Biochemist: The only tryptophan in this PAAR domain-containing protein, from the Rhizobium/Agrobacterium group, sits in a loop just before a short strand near the end of the chain. That region is part of the site for our binder, a nanobody.

The target sequence is: MPQPVSLKGHQHKCPVHDHEGGPITATQQSFVTVNGVAIATVGDVCVCTGIPTDDQIAEGSTLAFVEGKKIARLNDKCAHGGEIVEGITWIKFD

The starting nanobody is: QVQLQESGGGLVQAGGSLRLSCAASGRTFSILAMGWFRQAPGKEREFVAAINWNNGKTKYVDSVKGRFTISRDNSKNTVYLEMNSLKPEDTAVYYCGALIFSPESPSGLTGRTYWGQGTQVTVSS

A model of the two together, with the target as the first chain:
């Protein structure tokens, strides 16, 4: 099922006590963008804003790639056990 | 449906050159980027080069910088890879990949990467 693409600045949630999720802050690629904002990929940094610490996007599309990196979407998992909770609803990737 | 057709592979001596081509065809699609990947026996597929379809910016894996050149012809929906100063370690099946959007409804887009069937490049010492 295609899911909305996630961009730099989009939010993740984190289940770890006091971490509280937060935005995707560092993207590995700026080659492909939506309105000048980089598409997120697996391995990109998403910060936790409660206790400031880094999480990472761990899951992405198996069918859509930028520079060989899996494109990240709404509901894709992060390393701390949470997931991305924001995406562009009219632009989806399988 | 979008189809990708590669051509231009073959056998070449070390230090030689090859030019790969890949044309995208089908109905009602927009190319975001096209590029080349390669897979050697016993290894995972690796990224080689890509070109942004709208602005022409390029990206290369470090091991091919200065030797390979990616280019495009927008009017033919075709990407090219000019491979110079070829080395035995460049031996692989080369795959064309295209990140493509298709319309899904009055205002939505769905994207995925389409792959060609691959073309063998063999560089003998």
């Amino acid at each position: 099922m295609p899911q909305p693409v996630s961009l730099k600045g989009h939010q993740h949630k984190c289940p770890v006590h006091d971490h509280e999720g937060g935005p995707i802050t560092a993207t590995q690629q700026s080659f492909v963008t939506v309105n000048g904002v980089a598409i997120a990929t697996v391995g990109d940094v998403c910060v936790c804003t409660g206790i400031p610490t880094d999480d990472q996007i761990a899951e992405g599309s198996t069918l859509a790639f930028v520079e060989g990196k899996k494109i990240a979407r709404l509901n894709d998992k992060c390393a701390h056990g949470g997931e991305i909770v924001e995406g562009i609803t009219w632009i989806k990737f399988d | 449906q979008v189809q990708l057709q590669e051509s231009g592979g073959g056998l070449v001596q070390a230090g030689g050159s090859l030019r790969l081509s890949c044309a995208a065809s089908g109905r009602t699609f927009s190319i975001l980027a096209m590029g080349w990947f390669r897979q050697a026996p016993g290894k995972e597929r690796e990224f080689v080069a890509a070109i942004n379809w709208n602005n022409g910016k390029t990206k290369y894996v470090d091991s091919v910088k200065g030797r390979f050149t990616i280019s495009r012809d927008n009017s033919k929906n075709t990407v090219y890879l000019e491979m110079n100063s070829l080395k035995p370690e460049d031996t692989a099946v080369y795959y064309c990949g295209a990140l493509i959007f298709s319309p899904e409804s009055p205002s939505g887009l769905t994207g995925r990467t389409y792959w060609g069937q691959g073309t063998q490049v063999t560089v003998s010492s």

How does it sit on the target?

Structural biologist: With each chain numbered sequentially, CDR3 runs along target W90 to D94 and also reaches L63 and F65. CDR2 meets target F31, and framework aromatics lie against target F65, E67 and G68. All structures and binding changes here are computed predictions, not observations.

Biochemist: The first trial is T110A, in CDR3, where the threonine rests against target P2. What happens?

Structural biologist: It is predicted to be very harmful, and no reliable binding pose emerges. Alanine may be too small to fill the space beside the proline.

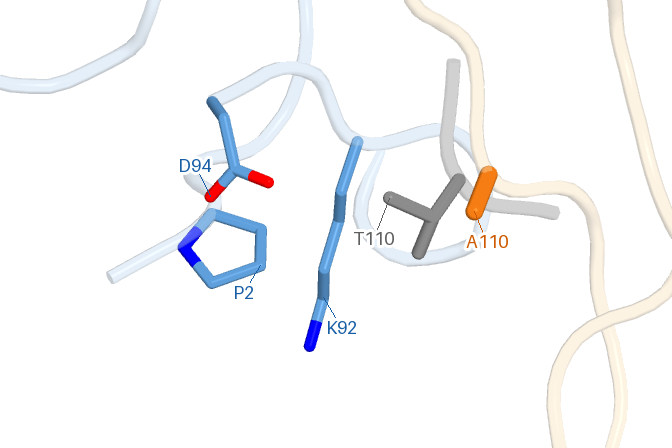
T110A near target P2, K92 and D94, with the old side chain in gray, the new one in orange and target residues in blue. Here and below, any dashes link polar atoms that lie close in one sampled model; some don't hold up in repeat predictions, and the text doesn't count them.

Biochemist: What about K59N+G111E? K59 in CDR2 touches target F31 and E67, while G111 in CDR3 makes backbone hydrogen bonds with target K92 and D94.

Structural biologist: The pair is predicted to be severely damaging, leaving the placement uncertain. Glutamate could crowd the paired backbones, but the two edits cannot be separated.

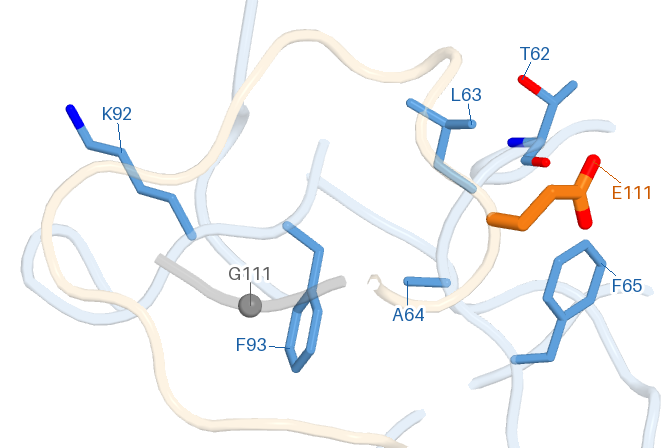
G111E laid onto the earlier design's pose, with target T62, L63, A64, F65, K92 and F93.

Biochemist: K57D reverses a charge in CDR2, where the lysine only grazes target F31.

Structural biologist: That is predicted to be helpful, and it gives the best design so far. The aspartate settles against F31. Perhaps a shorter side chain fits better beside the ring, though the contact does not reveal whether charge matters.

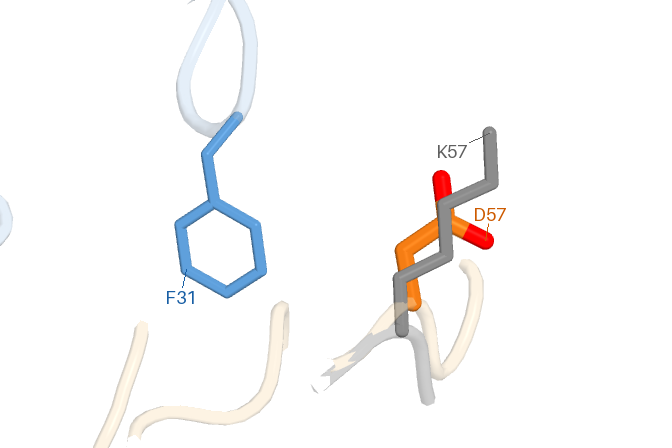
K57D beside target F31.

Biochemist: With D57 in place, how does G111Y fare? Again, the glycine bonds to the backbone of target K92 and D94.

Structural biologist: It is predicted to be very damaging. The backbone bonds survive, and the tyrosine lies on target I91 and F93, but binder F101 loses those same partners. Binder L32 also leaves target V32, while binder F37 picks up target E67. The new ring seems to displace packing that was already useful.

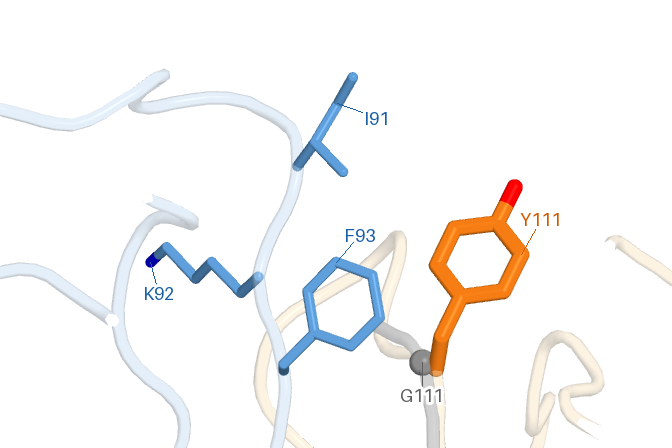
G111Y with target I91, K92 and F93.

Biochemist: T113G removes a CDR3 side chain. The threonine hydrogen-bonds to the backbone of target L63 and F65.

Structural biologist: The loss is predicted to be highly harmful, and the complex has no dependable pose. Glycine can still make backbone bonds, but its flexibility may loosen the segment that presents them.

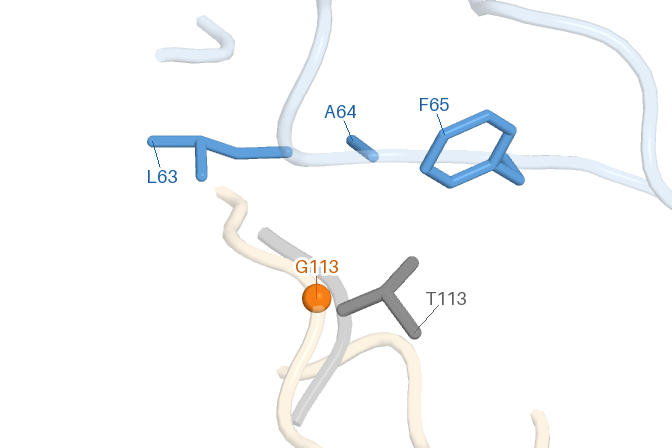
T113G with target L63, A64 and F65.

Biochemist: And K59M+F101Y? K59 lies against target F31 and E67, and F101 in CDR3 against target I91 and F93.

Structural biologist: Together they are predicted to be very damaging, with no convincing placement. One edit removes a positive charge near a glutamate, and the other brings a hydroxyl to a hydrophobic patch. Either could be responsible.

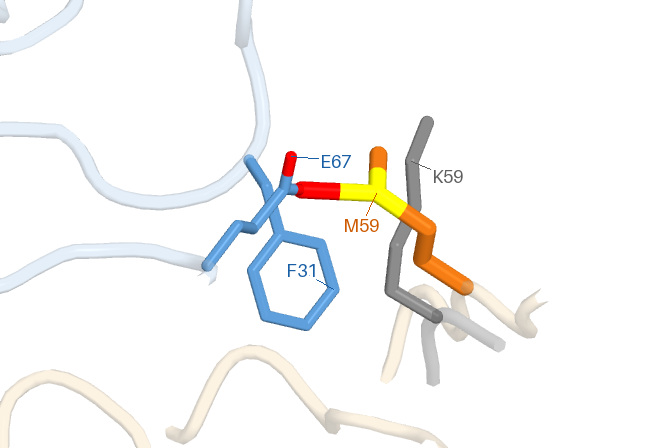
K59M with target F31 and E67.

Biochemist: R112S changes a CDR3 arginine that only brushes target L63, A64, F93 and D94.

Structural biologist: Serine there is predicted to be severely harmful, and the pose becomes uncertain. Such light contacts do not explain it. The arginine might support the loop's shape or complement the acidic end of the target.

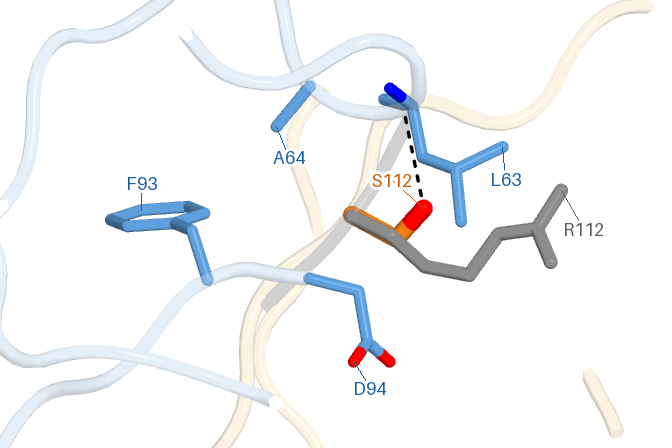
R112S with target L63, A64, F93 and D94.

Biochemist: What does T113H do to the threonine's hydrogen bonds with the backbone of target L63 and F65?

Structural biologist: The edit is predicted to be harmful, though less so than glycine. Both bonds remain, the histidine leans on F65, and binder L99 gains target A64. The contacts offer no clear cause, but threonine's branched side chain may hold an extended backbone better than either replacement.

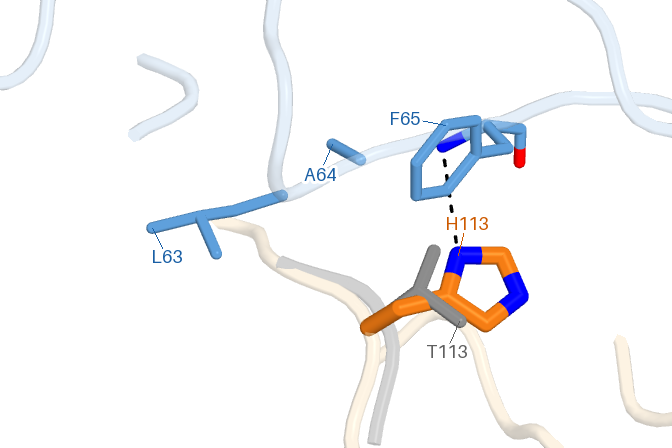
T113H with target L63, A64 and F65.

Biochemist: G111D puts a short acid where glycine pairs with the backbone of target K92 and D94.

Structural biologist: This is predicted to be very damaging, and no trustworthy pose remains. Given the tyrosine result, I infer that there is little room for a side chain, and burying a charge near target F93 could add to the cost.

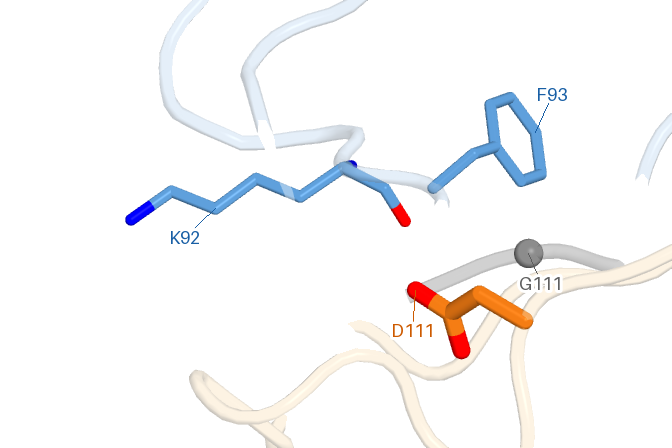
G111D with target K92 and F93.

Biochemist: Then comes D57F+F101D. D57 touches target F31, and F101 covers target I91 and F93.

Structural biologist: The combination is predicted to be highly harmful, without a reliable pose. Replacing a ring with a carboxylate on a hydrophobic patch is a plausible cause, although the added bulk at 57 may contribute.

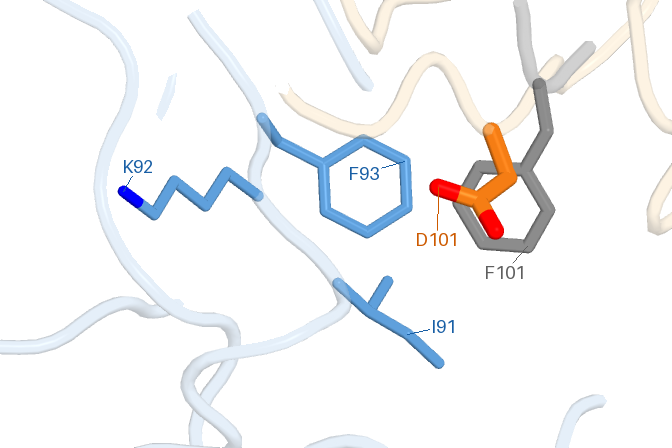
F101D with target I91, K92 and F93.

Biochemist: How about G108I+T110V in CDR3? The glycine scarcely reaches target W90, and the threonine sits on target P2.

Structural biologist: These edits are predicted to be advantageous, and they join D57 in the best design so far. Isoleucine packs against target W90 and K92, while valine keeps the contact with P2. The isoleucine probably covers exposed nonpolar surface, and valine retains threonine's branched shape, which alanine lacked. Neither can be credited alone.

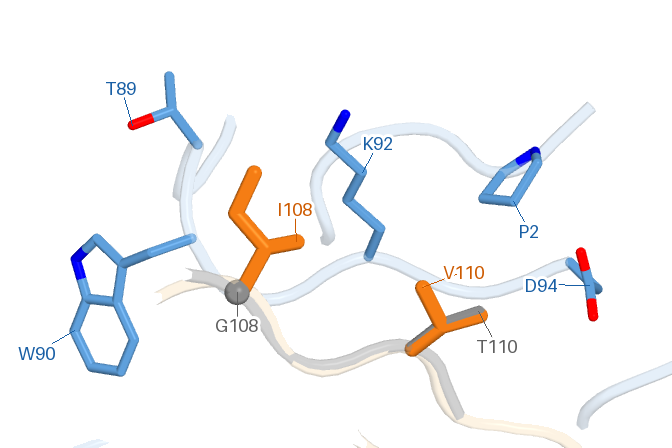
G108I+T110V with target P2, T89, W90, K92 and D94.

Biochemist: On that design, what comes of K59R+G111K? K59 still meets target F31 and E67, and G111 the backbone of target K92 and D94.

Structural biologist: They are predicted to be very harmful, leaving the binder without a settled position. Arginine preserves the charge at 59, so I suspect the lysine at 111, given the single edits there. This trial does not isolate it.

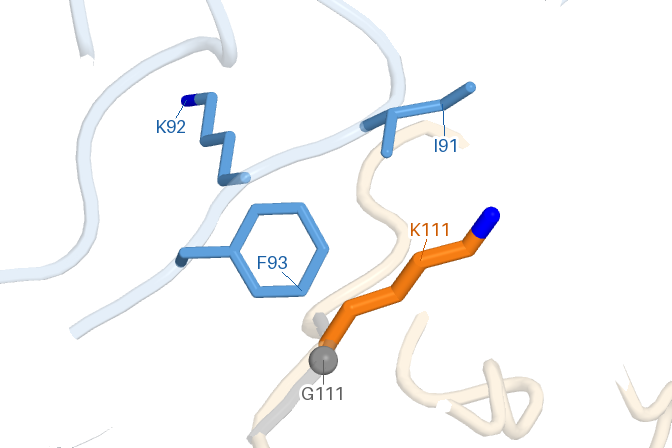
G111K with target I91, K92 and F93.

Biochemist: K59L+G111H replaces the same two residues, with the same target partners.

Structural biologist: This pair, too, is predicted to be severely damaging, and its pose is unresolved. Crowding at 111 would fit every substitution tried there, so these pairs say little about position 59.

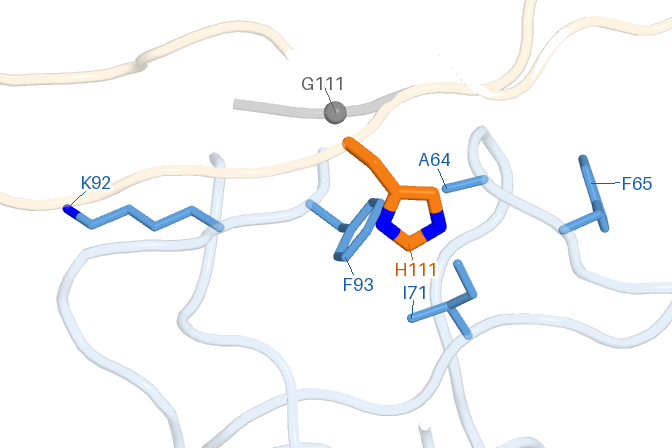
G111H laid onto the earlier design's pose, with target A64, F65, I71, K92 and F93.

Biochemist: A33E is in CDR1, where alanine makes only glancing contact with target F31 and V32.

Structural biologist: Glutamate is predicted to be helpful and is carried into the best design so far. It packs on target F31 and V66 and hydrogen-bonds to the backbone of target E67. Around it, binder F47 gains target G68, L99 gains A64, and R112 shifts from L63 to D94, while K59 leaves F31. The longer side chain probably anchors the target loop by reaching its backbone.

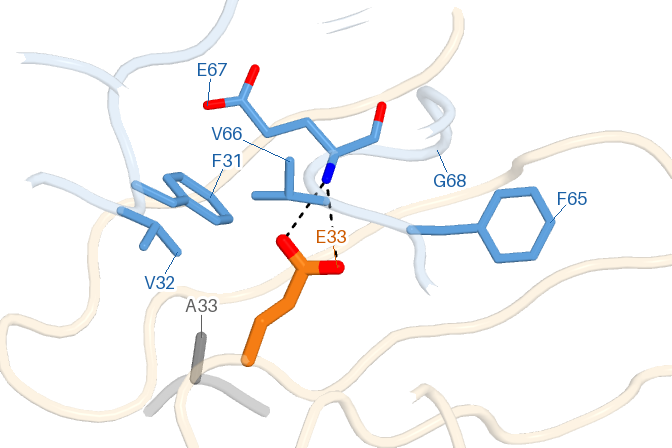
A33E with target F31, V32, F65, V66, E67 and G68.

Biochemist: Next is L99K, in CDR3. The leucine nestles against target A64, I71 and F93.

Structural biologist: Lysine is predicted to be very damaging, with no credible pose. Those partners are all nonpolar and would offer a buried charge little compensation.

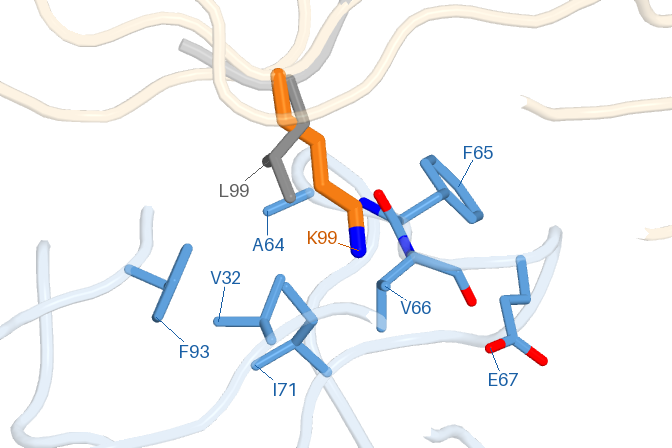
L99K laid onto the earlier design's pose, with target V32, A64, F65, V66, E67, I71 and F93.

Biochemist: T28S+E33P alters CDR1. T28 has no consistent target contact, while E33 touches target F31 and V66 and bonds to the E67 backbone.

Structural biologist: The result is predicted to be highly harmful. S28 still makes no steady contact, and proline touches target F31 and V32 but lacks the hydrogen bond. The contacts of binder F47, L99 and R112 that arrived with E33 also disappear. That points toward the proline, although the serine is not tested separately.

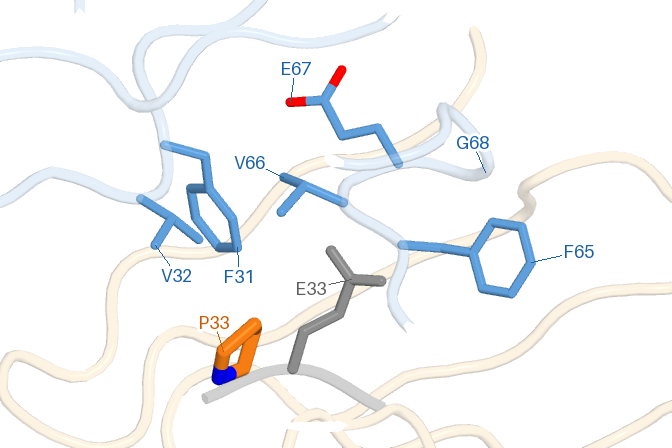
E33P with target F31, V32, F65, V66, E67 and G68.

Biochemist: What of K59N+L109F? K59 now rests on target E67, and L109 in CDR3 makes backbone hydrogen bonds with target W90 and K92.

Structural biologist: It is predicted to be harmful. Asparagine touches E67 and hydrogen-bonds to it, and phenylalanine keeps the backbone pairing, but binder R112 loses target D94. The lost charge or the larger ring might outweigh the new bond, and the contacts cannot tell us which.

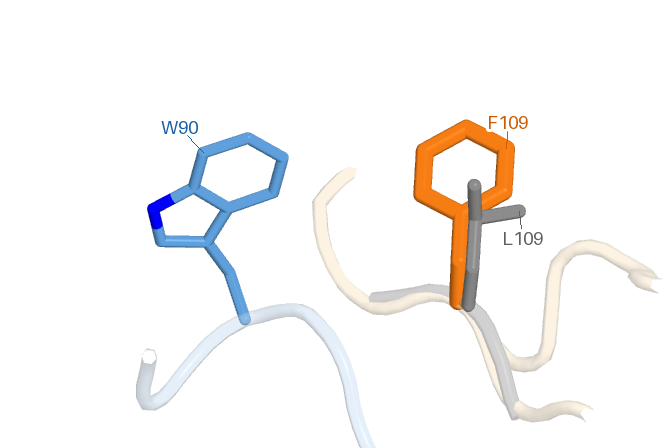
L109F beside target W90.

Biochemist: L99I+V110L reshapes two CDR3 side chains. L99 contacts target A64, I71 and F93, and V110 contacts target P2.

Structural biologist: These edits are predicted to be damaging. I99 keeps F93 but trades A64 and I71 for V66, and L110 spreads from P2 onto K92 and F93. Binder E33 loses V66 and its bond to E67, touching V32 instead, and binder F47 leaves G68. Binder F37 and K59 gain target E67 and F31, respectively. Shape seems to matter as well as hydrophobicity, though either edit could drive the rearrangement.

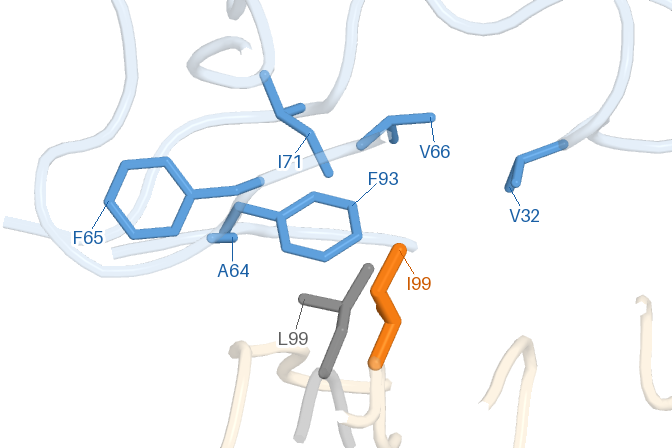
L99I with target V32, A64, F65, V66, I71 and F93.

Biochemist: And A50F, in CDR2, where the alanine lies against target F31?

Structural biologist: The larger residue is predicted to be harmful. It touches target F31 and E67, and binder K59 forms a salt bridge with E67. However, binder F47 loses target E67 and G68, and binder L99 loses target A64. The ring probably wedges neighboring contacts apart.

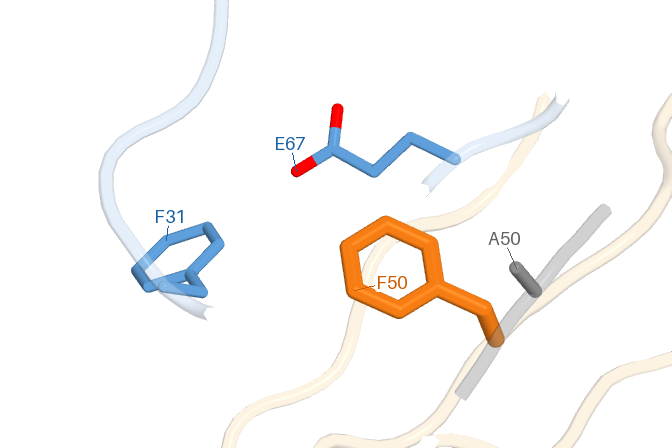
A50F with target F31 and E67.

Biochemist: Which design is best overall?

Structural biologist: The one carrying A33E+K57D+G108I+T110V. It is predicted to bind far better than the start, and its modelled interface is confident.

Its sequence is: QVQLQESGGGLVQAGGSLRLSCAASGRTFSILEMGWFRQAPGKEREFVAAINWNNGDTKYVDSVKGRFTISRDNSKNTVYLEMNSLKPEDTAVYYCGALIFSPESPSILVGRTYWGQGTQVTVSS

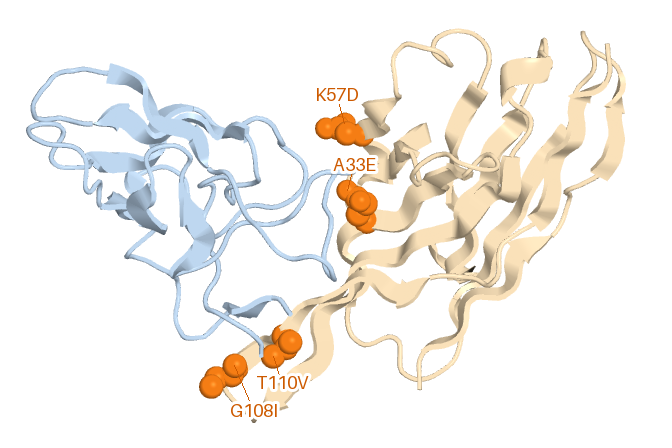
The whole final complex, with the target in pale blue, the binder in pale orange and the side chains that differ from the start as orange spheres.

Biochemist: So what does this target want from a binder?

Structural biologist: The predictions favor a CDR3 that pairs its backbone with target W90, K92, D94 and L63 through binder L109, G111 and T113. They favor glycine at 111, arginine at 112 and threonine at 113. Nonpolar side chains surround that pairing: binder L99 on target A64, I71 and F93, binder F101 on I91 and F93, and, supported as a pair, binder I108 on W90 and K92 with V110 on P2.

Around target F31, they favor a small residue at binder 50, aspartate at 57, and glutamate at 33 reaching the backbone of target E67. Binder F37, F47 and W115 stay against the target loop from F65 to G68, though they are never varied, and K59 is never changed alone. The predictions argue against any side chain at 111, charges on the hydrophobic patch, trimming 110, 112 or 113, and bulk that gains a contact by displacing established ones.